The target was a bAvd-like domain-containing protein from the bacterial candidate phyla. Its binding site was largely helical, with a patch of aromatic and other nonpolar side chains bordered by charged ones.

Target sequence: MNIVPHIPKGARYTIGARIENKLLDLLELGYIAYFSKKENKIEKVSECIFLLDTIKFIIPVAWDAKFVSHKQFEEISLKLEEIGRMLGGWKNKLENPEKKNRDFS

Starting binder, a nanobody (VHH): EVQLVESGGGLVKPGGSLRLSCAASGFTFFFESMAWFRQAPGKEREFVSKIDIEIDTYYADSVKGRFTISRDNAKNSLYLQMNSLRAEDTAVYYCARENYLTPEETFIWGQGTLVTVSS

Residues are numbered sequentially along each chain, not by an antibody scheme. All structures and binding changes were computed, not measured.

The first mutant carried T102I in the binder's CDR3 loop, where threonine had only grazed target R85. With this mutation, contact with the target was predicted to weaken. The mutant could not be placed reliably, and so faint an original contact did not explain the loss.

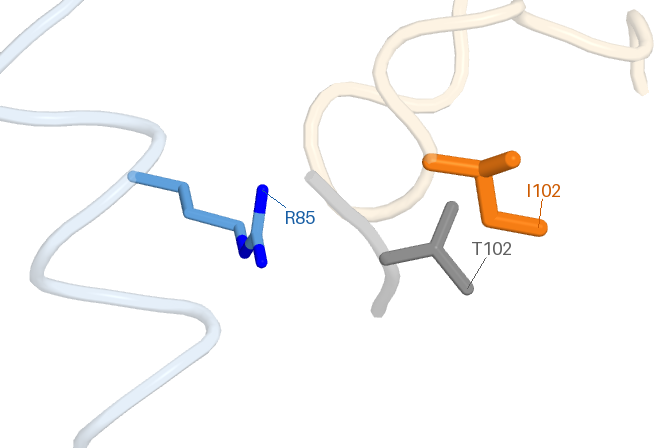
Binder T102I beside target R85, with the old side chain gray, the new one orange and target residues blue. These views use one predicted model apiece and draw its polar contacts as dashes; the description keeps to bonds found in a majority of the models.

In CDR2, I53V shortened a side chain that rested against target W90. A binder carrying it was expected to lose affinity. No dependable structure emerged, but valine, one carbon smaller, may have covered the indole ring less well.

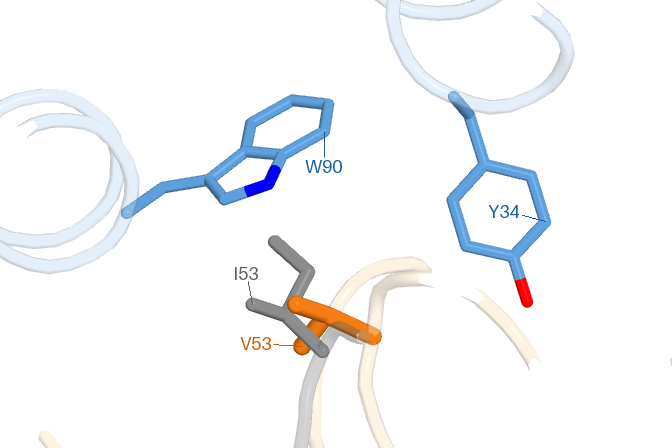
Binder I53V with target Y34 and W90.

D56Y replaced a CDR2 aspartate that formed a salt bridge with target K93. Modeling suggested much looser binding than in the working design. The new contacts were uncertain, although a neutral tyrosine could not have kept the charge pairing, which was the likely cost.

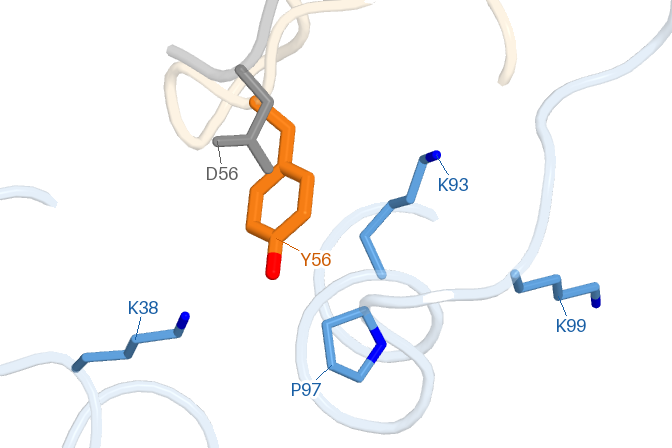
Binder D56Y with target K38, K93, P97 and K99.

Y58H altered a CDR2 tyrosine hydrogen-bonded to the same target lysine. Once histidine was in the sequence, predicted affinity was lower. The complex was too uncertain to show why.

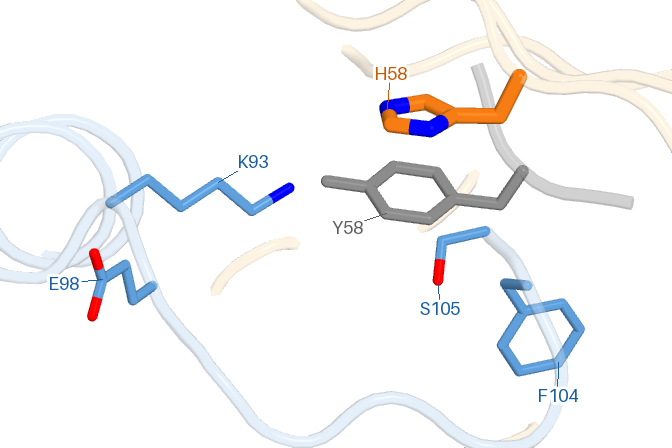
Binder Y58H with target K93, E98, F104 and S105.

E54F exchanged a CDR2 glutamate that formed salt bridges with target K38 and K41, hydrogen-bonded to W90, and lay against K93 and L94. When it was applied, computed binding weakened greatly. No trustworthy arrangement was found, plausibly because phenylalanine offered neither a charge for the lysines nor a comparable hydrogen-bond acceptor.

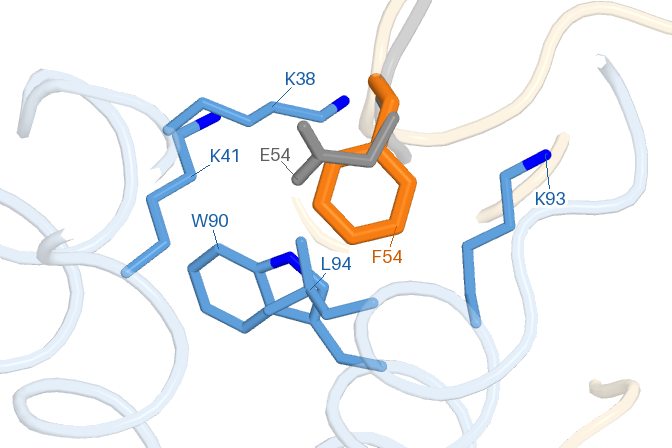
Binder E54F, laid onto the working design's pose, with target K38, K41, W90, K93 and L94.

P103G removed a CDR3 proline that leaned on target R85. With glycine there, affinity was expected to fall sharply. The binding geometry was unresolved, but glycine may have both given up the contact and made the loop too flexible.

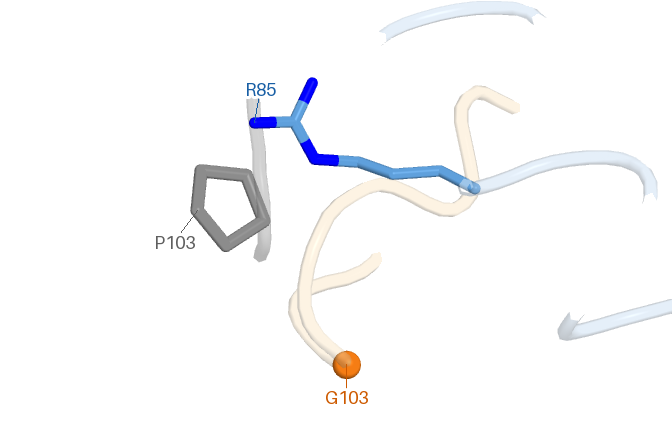
Binder P103G, overlaid on the working design's pose, with target R85.

Y100E changed a CDR3 tyrosine that contacted target E82, R85 and M86 and made a backbone hydrogen bond to R85. The prediction was for looser binding. Without a credible structure the reason remained an inference: glutamate lacked the ring's broad surface and may have been repelled by target E82.

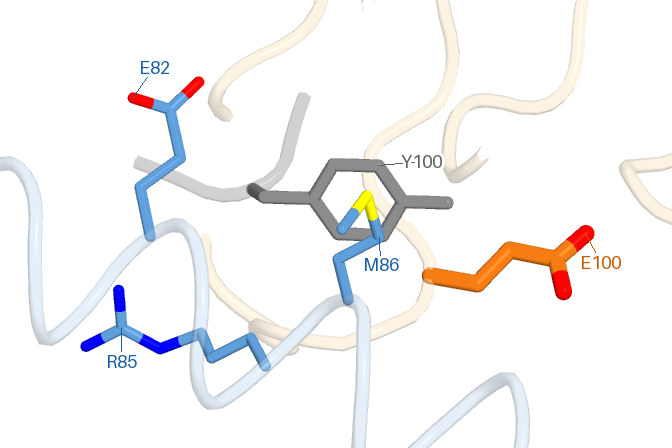
Binder Y100E, superposed on the working design's pose, with target E82, R85 and M86.

E32A, also made in the starting sequence, trimmed a CDR1 glutamate that lay against target M86. With alanine in place, predicted affinity was much higher, and this mutant became the working design. Alanine only brushed M86, and the binder shifted. Binder F31 left target Y34 and gained I83 and L87, binder D52 settled against target K93, and binder F29 lost target L27 and M86. Removing a charge from a nonpolar surface probably let CDR1 seat more favorably.

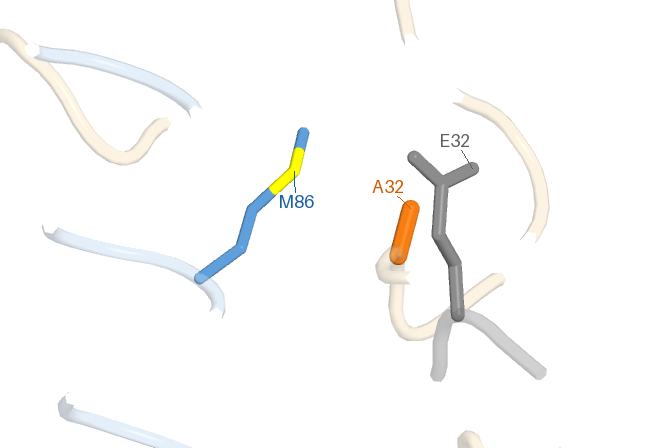
Binder E32A with target M86.

T28V changed a CDR1 threonine in marginal contact with target I83 and M86. On adding it, contact with the target was predicted to strengthen, and it joined E32A in the working design. Valine nestled against target L27 and I83. Exchanging a hydroxyl for a methyl kept the branched shape and presumably suited these hydrocarbon neighbors better.

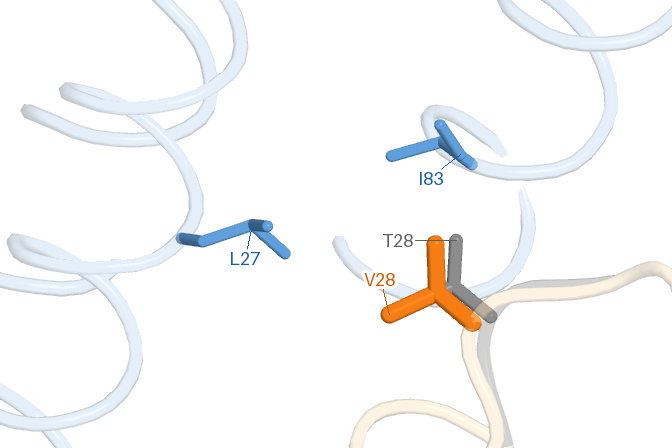
Binder T28V with target L27 and I83.

L101A cut back a CDR3 leucine that now lay along target E81 and E82. Affinity was expected to fall in a binder bearing this mutation. Alanine merely skimmed target R85, and binder Y100 lost its packing against E82. Leucine had probably supplied useful contact with the glutamates' carbon chains while supporting its neighbor.

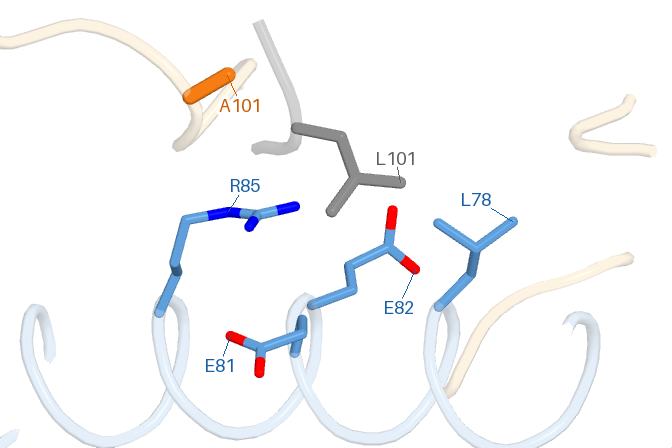
Binder L101A with target L78, E81, E82 and R85.

Y58L replaced the tyrosine that hydrogen-bonded to target K93 and by now also rested on K100 and N101. The modeled complex suggested essentially unchanged binding, and the working design kept tyrosine. Leucine lightly touched target N101, R102 and D103, while binder E105 gained contact with target F104. The hydrogen bond thus seemed dispensable, at least in this background, so its loss alone might not explain the earlier histidine result.

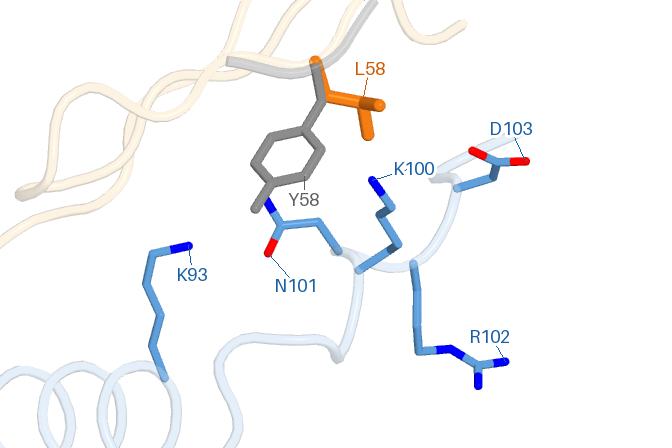
Binder Y58L with target K93, K100, N101, R102 and D103.

E54Y substituted the glutamate that still paired with target K41, hydrogen-bonded to W90 and contacted K93. Once tyrosine was present, computed affinity was far lower. As with phenylalanine, the binder's placement was unreliable. Both results suggested that a bulky neutral ring, with or without a hydroxyl, could not stand in for a carboxylate among these lysines.

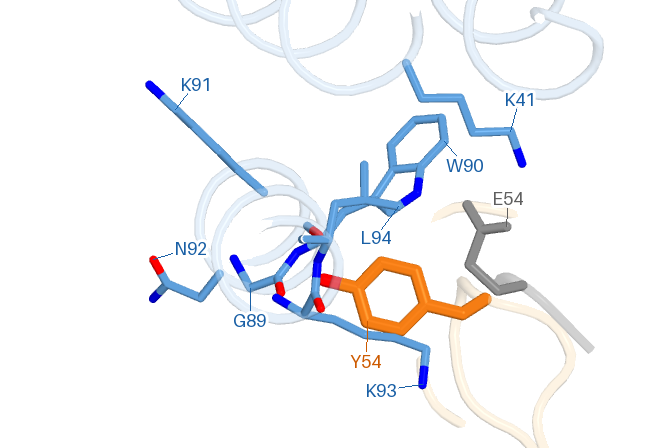
Binder E54Y, laid onto the working design's pose, with target residues including K41, W90, K93 and L94.

D52Q changed a CDR2 aspartate that sat against target K93 in a salt bridge. With this substitution, binding was predicted to weaken markedly. Glutamine still contacted the lysine, but the salt bridge was gone, and binder E54 no longer lay against K93. The negative charge apparently mattered more than contact alone, although the added length may also have contributed.

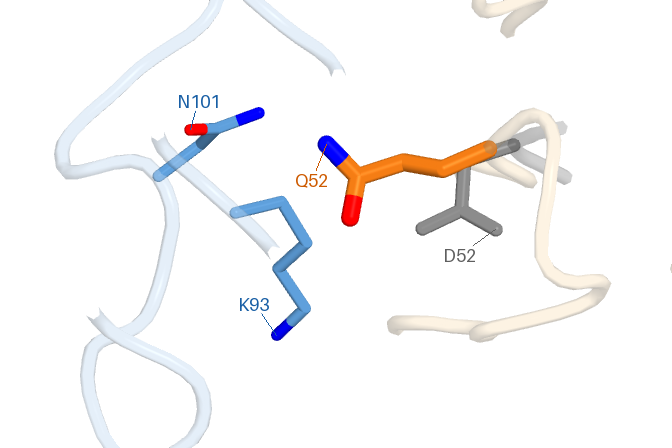
Binder D52Q with target K93 and N101.

R97Y replaced a CDR3 arginine that formed a salt bridge with target E82 and ran alongside M86. A binder with this tyrosine was expected to lose much of its affinity. The ring contacted both residues and its hydroxyl hydrogen-bonded to E82. Elsewhere, binder F37 gained target F104, but binder V28, Y100 and L101 lost packing against target L27, E82 and E81, respectively. A neutral hydrogen bond seemed a poor substitute for the ion pair.

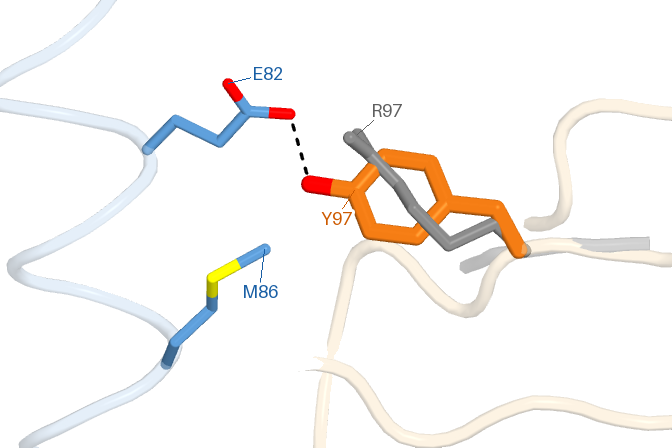
Binder R97Y with target E82 and M86.

R97N put a short amide where the same arginine had met target E82 and M86. The model indicated far looser binding than in the working design. Asparagine lost E82 and scarcely reached M86. Despite some new contacts elsewhere, binder Y100 lost its backbone hydrogen bond to target R85, and binder F30 and D52 lost packing against target G30 and K93. Both replacements pointed to a need for a long, positively charged side chain.

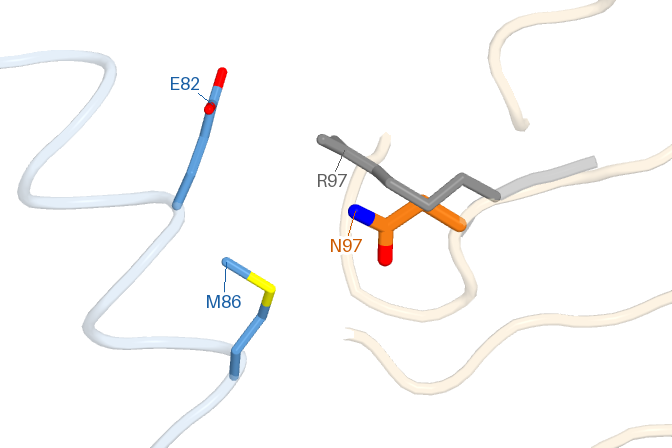
Binder R97N with target E82 and M86.

F30H altered a CDR1 phenylalanine that covered target G30, Y31 and Y34. With histidine in the sequence, predicted affinity was much lower. Histidine kept the tyrosines but lost G30, and the binder moved. New contacts formed, including binder F31 with target Y31, but F31 left target I83 and L87, and binder V28 left I83. The smaller, more polar ring probably unsettled the hydrophobic fit of the whole loop.

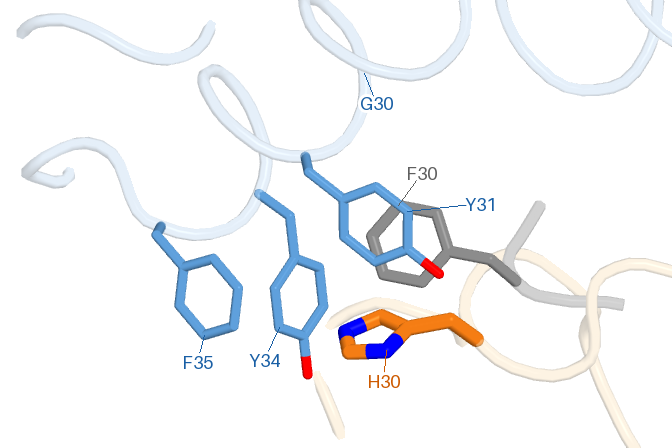
Binder F30H with target G30, Y31, Y34 and F35.

The best design overall carried E32A and T28V. It was predicted to bind far better than the start, with moderate confidence in its modeled interface.

Final sequence: EVQLVESGGGLVKPGGSLRLSCAASGFVFFFASMAWFRQAPGKEREFVSKIDIEIDTYYADSVKGRFTISRDNAKNSLYLQMNSLRAEDTAVYYCARENYLTPEETFIWGQGTLVTVSS

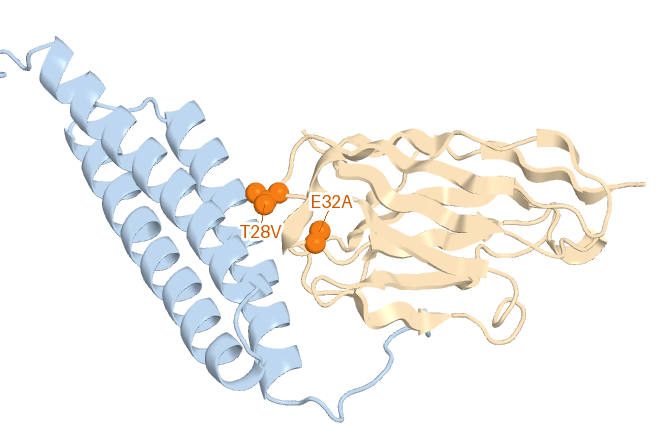
The whole final complex, with the target pale blue, the binder pale orange and the changed binder side chains, V28 and A32, as orange spheres.

Against this target, the predictions favored a nonpolar CDR1: binder V28 against target L27 and I83, binder F30 over target G30, Y31 and Y34, and a small, uncharged residue at binder position 32 beside target M86. Binder F31, though never varied, lay among target I83, M86, L87 and W90. Around this patch they favored complementary charges, with binder D52 and D56 paired to target K93, binder E54 to target K41, and binder R97 to target E82. They also favored keeping the full side chains of binder I53, Y100 and L101, along with T102 and P103, while position 58 accepted leucine as well as tyrosine. The changes to avoid, by these predictions, were neutralizing the salt bridges, putting polar or charged groups against the hydrophobic patch, trimming the packing residues, and placing histidine at binder position 58 or glycine at 103.